Biochemist: The target is methionine--tRNA ligase.

Target sequence: MEVSFEDFKKMDIRVGKIIKVEEPEGSKTMLKMTVDFGNEQRIAMAGLKNYYKPEDFIDKKFVFILNLERKKFLGIESECMILAADNEKGDVVLIRPEKEIEVGSRIR

Starting binder: GYREVVERYKRVLEEVRRRPRDRELLERAVREMEAAFREAGADALTLERIEELRGLEAIQAFDARAMIDDLAARLDR

This is the structural model for those sequences.
């Protein structure tokens, strides 16, 4: 099924920098990440604890979608979602800018 | 038991990753997990966490897998 460019433009996808990573109490799998978009900061909840270490995230830039319907993970509202590729082998690979670019830059 | 239902949910997550139109299968799998966890004596907080899995299209499959693994581990004790 094709999607229109007009529909694609509705997605608010930006480069964000992860500035804090916390491990919520009672979870073996979830991370709570604070993400800086320049003009605002948001919480991203993600099940990445067993795939990555906190140092893999801190002060690094990744790609996030900001305007999905918000969902709670462990009672914490996730305000954006980090984009990742996965496969049937169990790999989960995060998406990063190919070159340096400003925090908050929009993906179109 | 609930462990079998958890494993079925994980298989459904893998199938839906390829075919996002199968939302009905995911909703059904969440209902089955809720029922199985309730019969296994899961507390109210655990059942609330299972409810957070509804609307799977709003979360990535690996996030959903991570949440249910945590819940199953709590019930296994």
């Amino acid at each position: 099924m094709e999607v229109s460019f007009e529909d694609f433009k509705k997605m608010d996808i930006r480069v964000g920098k992860i500035i804090k990573v916390e491990e919520p109490e009672g979870s073996k799998t979830m991370l709570k990440m604070t993400v800086d978009f320049g003009n605002e900061q948001r919480i991203a909840m993600a099940g990445l604890k067993n795939y990555y270490k906190p140092e893999d995230f801190i002060d690094k830039k990744f790609v996030f979608i900001l305007n999905l319907e918000r969902k709670k993970f462990l009672g914490i509202e996730s305000e954006c979602m980090i984009l990742a590729a996965d496969n049937e082998k169990g790999d989960v690979v995060l998406i990063r800018p190919e070159k340096e670019i400003e925090v908050g830059s929009r993906i179109r | 038991g609930y462990r079998e239902v958890v494993e079925r949910y994980k298989r459904v997550l893998e199938e839906v990753r390829r075919r996002p139109r199968d939302r009905e299968l995911l909703e059904r799998a969440v209902r089955e997990m809720e029922a199985a966890f309730r019969e296994a004596g899961a507390d109210a907080l655990t059942l609330e966490r299972i409810e957070e899995l509804r609307g799977l299209e709003a979360i990535q499959a690996f996030d959903a897998r991570a949440m249910i693994d945590d819940l199953a581990a709590r019930l296994d004790r």

Structural biologist: Every structure and binding outcome here comes from computation, not measurement.

Biochemist: What is the predicted effect of Arg21His on binding?

Structural biologist: Decline. This binder position lies in a loop, but neither version docks convincingly, so contacts cannot explain the drop.

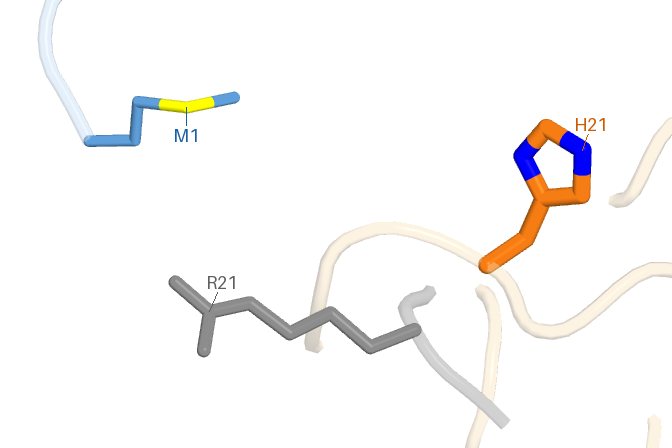
Arg21His near target Met1, with the old side chain gray, the new one orange and target residues blue. The close-ups each come from a single predicted structure, whose polar contacts are dashed; a bond that most other predictions lack is treated as absent in the text.

Biochemist: Does Met67Gln + Asp70Ser weaken or strengthen predicted binding?

Structural biologist: It weakens it. Helix 4 of the binder loses a hydrophobic side chain and a negative charge, though its placement is too uncertain to blame either.

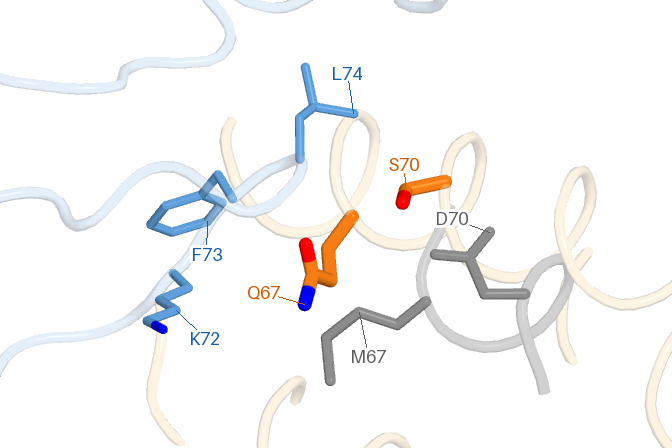
Met67Gln + Asp70Ser near target Lys72, Phe73 and Leu74, with the old binder laid onto the new pose.

Biochemist: If Glu52Ile + Asp63Tyr were the only difference, would binding remain the same?

Structural biologist: No, it is predicted to decrease. Acids in helices 3 and 4 become more hydrophobic residues, with no dependable docking before or after.

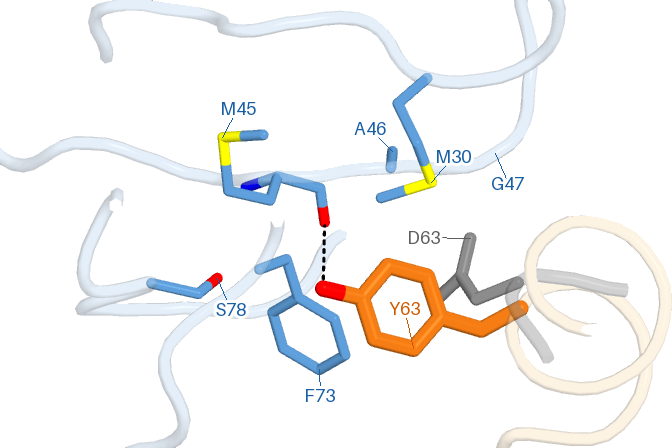
Asp63Tyr near target Met45, Ala46, Gly47 and Phe73.

Biochemist: How would a candidate carrying Arg54Lys + Asp63Pro fare?

Structural biologist: Likely worse, by prediction. The loop substitution keeps its charge, while proline could disturb helix 4, but the complex remains too uncertain to tell.

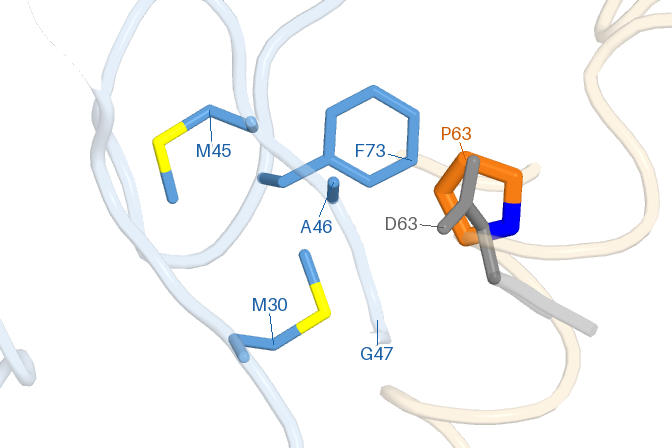
Asp63Pro near target Met45, Ala46 and Gly47.

Biochemist: A verdict on the modelled effect of Asp63Glu?

Structural biologist: Decline. The acid grows by one carbon, and there are still no trustworthy contacts to interpret.

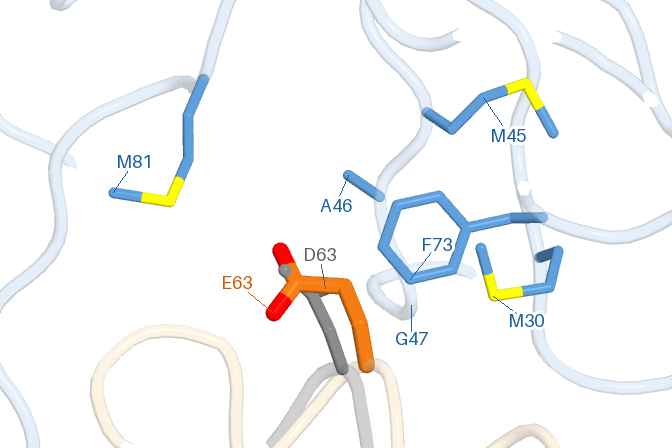
Asp63Glu near target Met45, Gly47 and Phe73.

Biochemist: Does Arg18Asn weaken or strengthen binding?

Structural biologist: Neither; the prediction is steady. Removing this charge from helix 1 leaves the docking unresolved.

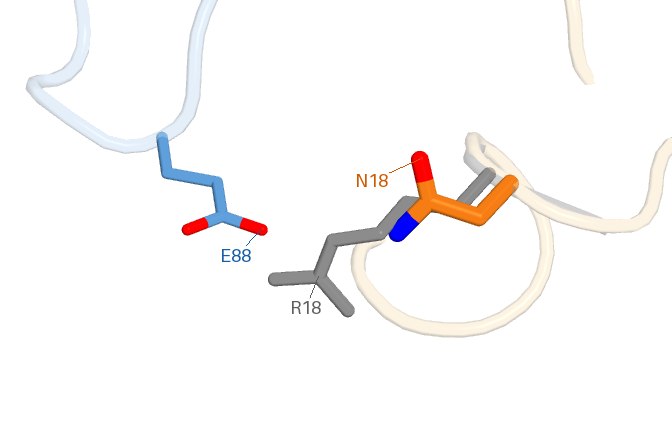
Arg18Asn near target Glu88.

Biochemist: Would binding stay the same with Asp63Gln + Met67Ala?

Structural biologist: No, it is expected to decrease. Helix 4 gives up a charge and some bulk, again without a reliable complex. The starting design remains the incumbent.

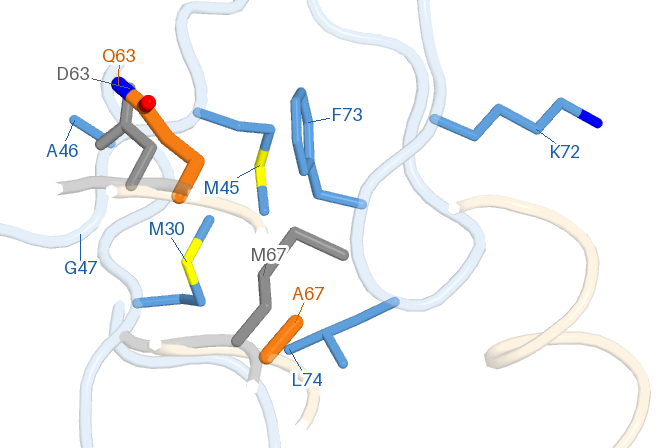
Asp63Gln + Met67Ala near target Met30, Gly47, Phe73 and Leu74.

Biochemist: How would Gln60Pro fare against it?

Structural biologist: Far better in the prediction, and it becomes the incumbent. The binder now docks with confidence, its Pro60 resting against target Met81. Proline offers a nonpolar ring and restricts the backbone, so it may both suit the methionine and steady the loop leading into helix 4.

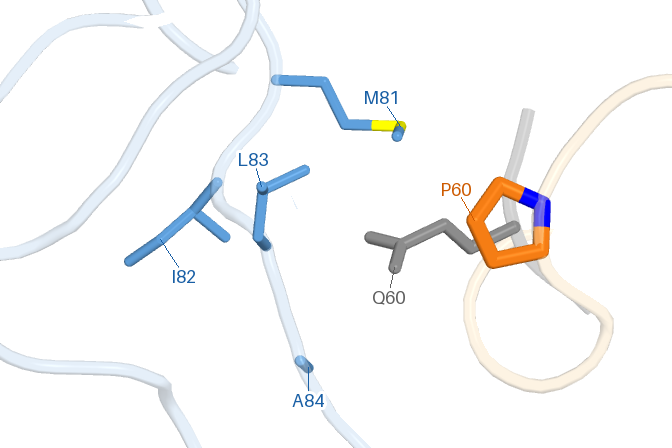
Gln60Pro beside target Met81, Ile82 and Ala84.

Biochemist: What is predicted for Phe62Ser + Ala73Val?

Structural biologist: Decline, and a large one. Binder Phe62 lies against target Leu48, Ala84 and Val92, whereas serine only grazes Gly47, Tyr51 and Val92. Binder Ala66 and Met67 lose packing too. Position 73 meets target Lys28 either way, so I suspect the missing ring, though the substitutions are not separated.

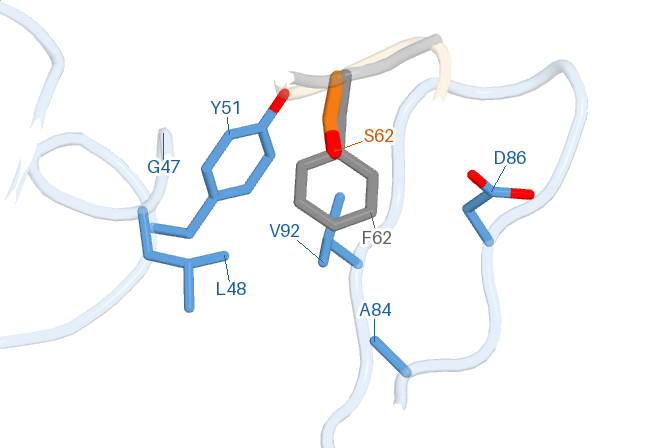
Phe62Ser among target Leu48, Tyr51, Ala84 and Val92.

Biochemist: Does Asp69Gln strengthen or weaken the interaction?

Structural biologist: Neither, as modelled. Glutamine leans on target Thr29, which aspartate only brushes, but that brings no evident benefit. The incumbent stays.

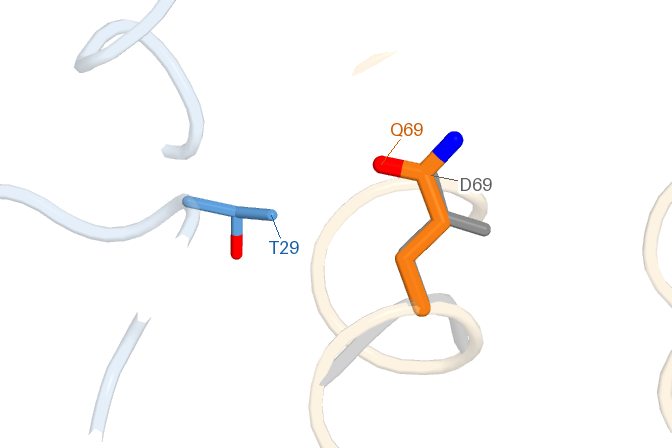
Asp69Gln beside target Thr29.

Biochemist: If Asp63Gln alone separated a candidate from the incumbent, would binding be unchanged?

Structural biologist: No, it is predicted to increase, so this is carried forward. Aspartate hydrogen-bonds to the backbone of target Gly47. Glutamine keeps that bond, adds one to the Met45 backbone and nestles against Ala46 and Phe73, although binder Ile59 loses target Lys71. A longer, neutral amide that both donates and accepts hydrogen bonds probably suits this exposed backbone.

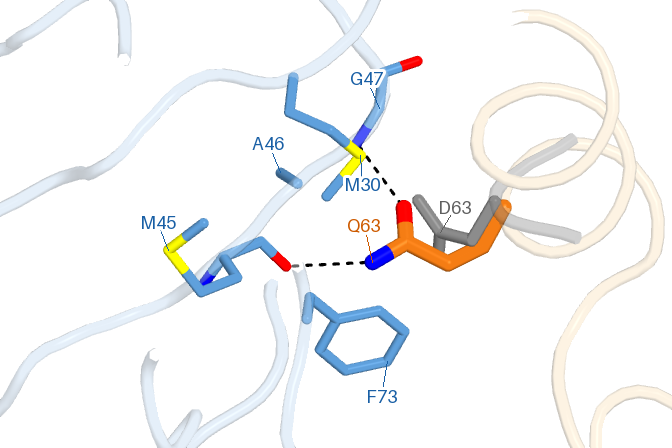
Asp63Gln beside target Met45, Ala46, Gly47 and Phe73.

Biochemist: And how would Met67Ala fare now?

Structural biologist: Likely on par in predicted binding, and it is not kept. Alanine retains target Phe73 but loses Met30, while binder Glu52 and Leu56 pick up target Lys72 and Lys71, perhaps compensating. Gln63 with Ala67 fared worse before Pro60 was present, so the background seems to matter.

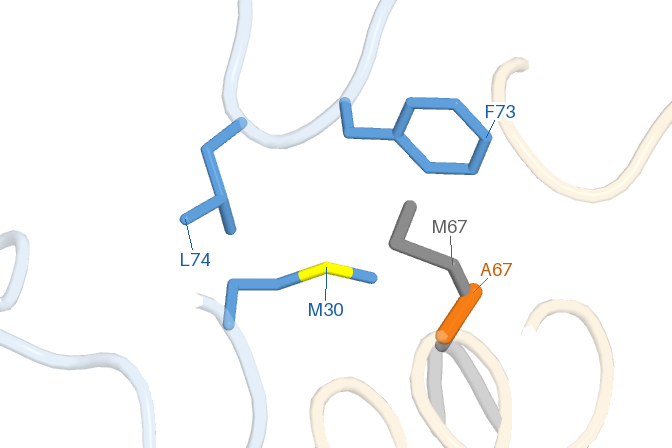
Met67Ala near target Met30, Phe73 and Leu74.

Biochemist: Your prediction for Glu52His + Gln63Ile?

Structural biologist: Decline, a steep one, with no credible docking left. In the incumbent, binder Glu52 lies along target Phe73 and Leu74, hydrogen-bonds to the backbone of Leu74 and Gly75, and bonds to Lys71 through its own backbone. Histidine may not reproduce that, and isoleucine's side chain cannot make Gln63's hydrogen bonds. Either loss could be responsible.

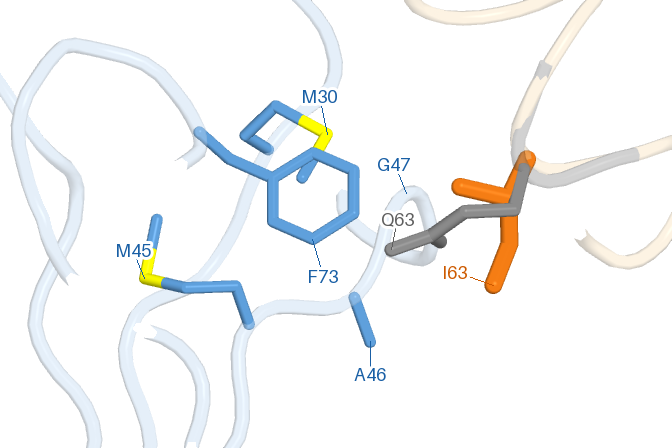
Gln63Ile near target Met45, Ala46 and Gly47.

Biochemist: Does Ile59Leu + Phe62Tyr weaken or strengthen binding?

Structural biologist: It strengthens predicted binding, giving a new incumbent. Leu59, in the binder's loop, keeps target Phe73 and also reaches Lys71. Tyr62 holds on to target Leu48 and Val92, trading Ala84 for Gly47. Leucine's different branching may fit better while tyrosine preserves the aromatic cover, but neither can be credited alone.

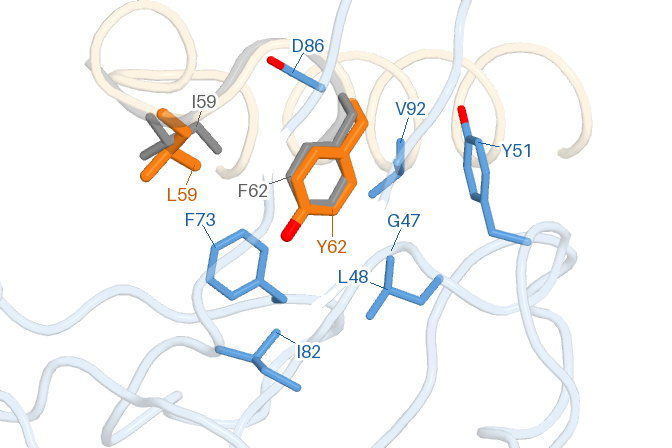
Ile59Leu + Phe62Tyr among target Gly47, Leu48, Phe73 and Val92.

Biochemist: With Glu48Thr + Tyr62Gly, would binding hold steady?

Structural biologist: No, it is predicted to fall sharply, and the docking becomes unreliable. Binder Glu48, in helix 3, only skims target Gly75. Glycine strips the ring from target Leu48 and Val92 and may loosen helix 4. That looks the likelier cause, echoing the serine candidate, though both carry a second substitution.

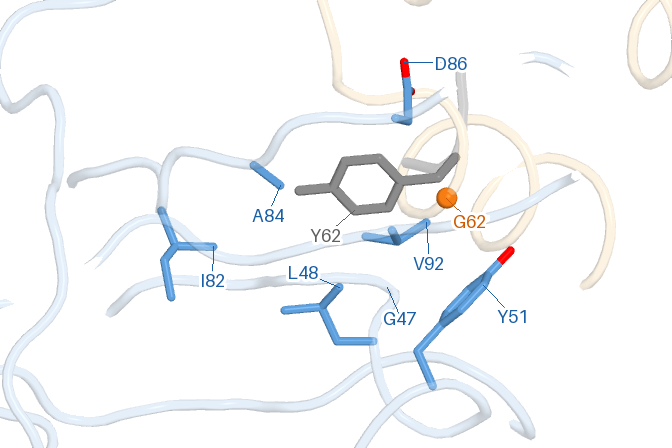
Tyr62Gly near target Gly47, Leu48 and Val92.

Biochemist: How would Asp70Ile compare with the incumbent?

Structural biologist: Far worse, by prediction. Binder Asp70 hydrogen-bonds to target Ser27 and Thr29 and to the backbone of Lys28 and Thr29. Isoleucine merely touches Ser27 and Leu74. Binder Tyr62 gains target Tyr51, but Arg49 and Glu52 in helix 3 lose contacts. The target loop's hydroxyls and backbone amides apparently need an acceptor, which a hydrocarbon cannot supply.

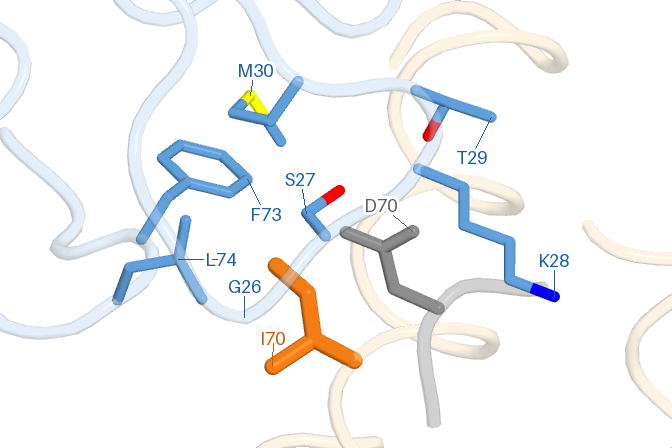
Asp70Ile beside target Ser27, Lys28, Thr29 and Leu74.

Biochemist: What computed effect does Ala29Ser + Ala61Arg have?

Structural biologist: None. Binder position 29, in helix 2, has no lasting target contact. Ala61 brushes target Asp86 and arginine also brushes Glu88, seemingly too lightly for the opposite charges to help. Binder Met67 loses target Leu74.

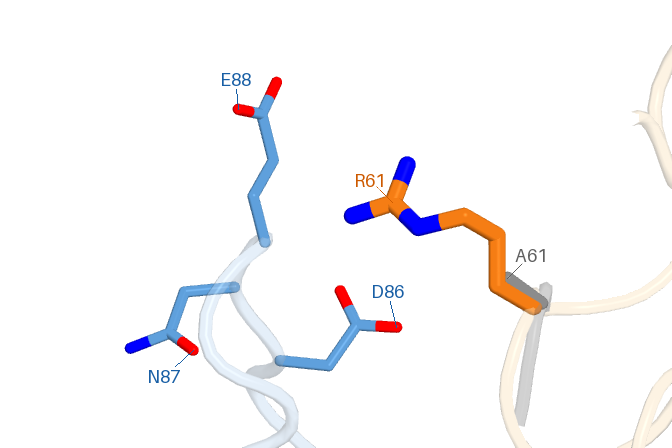
Ala61Arg near target Asp86 and Glu88.

Biochemist: Does Arg23Ala + Ala73Asp weaken or strengthen it?

Structural biologist: Neither; modelled binding is steady. Binder position 23, in helix 2, stays off the interface. Asp73 rests against target Lys28 as alanine does, with no salt bridge evident.

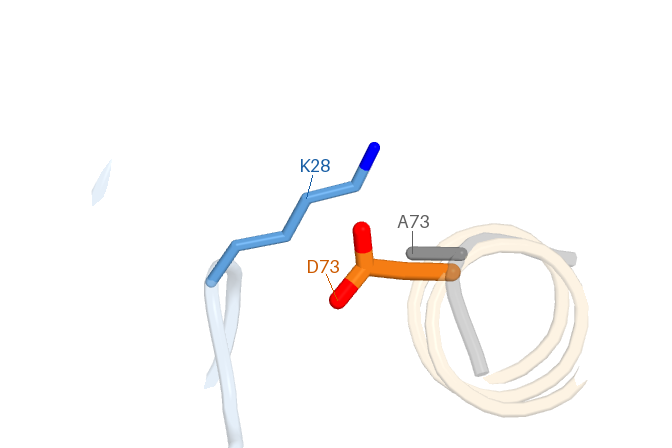
Ala73Asp beside target Lys28.

Biochemist: If Tyr9Ala were the only difference, would binding remain the same?

Structural biologist: Yes, about the same in the prediction. Neither side chain in helix 1 engages the target consistently, although binder Asp70 loses its packing against target Thr29. The incumbent stands.

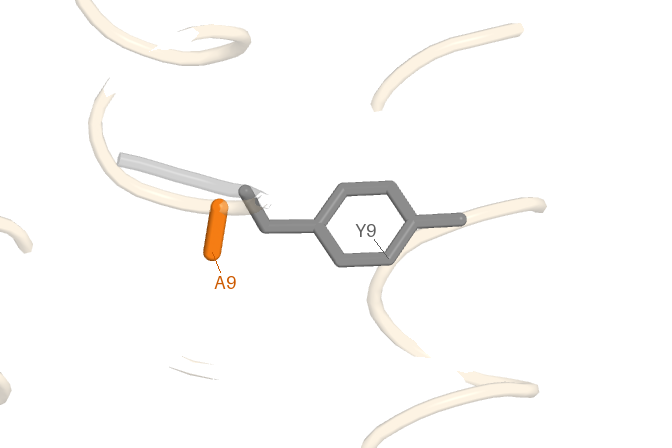
Tyr9Ala, with no target residue close enough to be drawn.

Biochemist: Which design is best overall?

Structural biologist: The one carrying Ile59Leu + Gln60Pro + Phe62Tyr + Asp63Gln. It has a confidently modelled interface and is predicted to bind far better than the start.

Final binder: GYREVVERYKRVLEEVRRRPRDRELLERAVREMEAAFREAGADALTLERIEELRGLEALPAYQARAMIDDLAARLDR

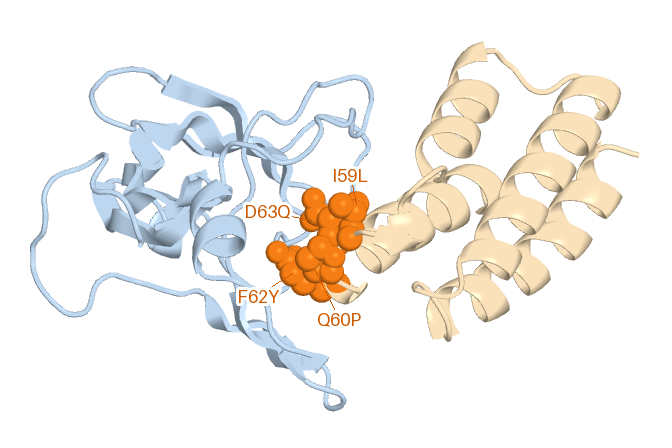
The final complex, with the target pale blue, the binder pale orange and side chains that differ from the start as orange spheres.

Biochemist: So what does this target want from a binder?

Structural biologist: The predictions favor an interface carried by helix 4, the loop before it and part of helix 3. For packing, they favor proline at binder position 60 against target Met81, an aromatic ring at 62 over target Leu48 and Val92, and an aliphatic residue such as leucine at 59 against target Lys71 and Phe73.

For hydrogen bonding, they favor glutamine at binder position 63 for the backbone of target Met45 and Gly47, and aspartate at 70 for the target loop from Ser27 to Thr29. Binder Glu52, which holds the backbone of target Leu74 and Gly75, also looks worth keeping, though it is never changed alone.

They argue against a hydrophobic replacement at 70 and, less cleanly, against shrinking 62 or removing the hydrogen bonds at 52 and 63. Binder Met67 can be trimmed once the docking is established, while added charges at 61 and 73 and the substitutions tried in helices 1 and 2 bring no predicted gain.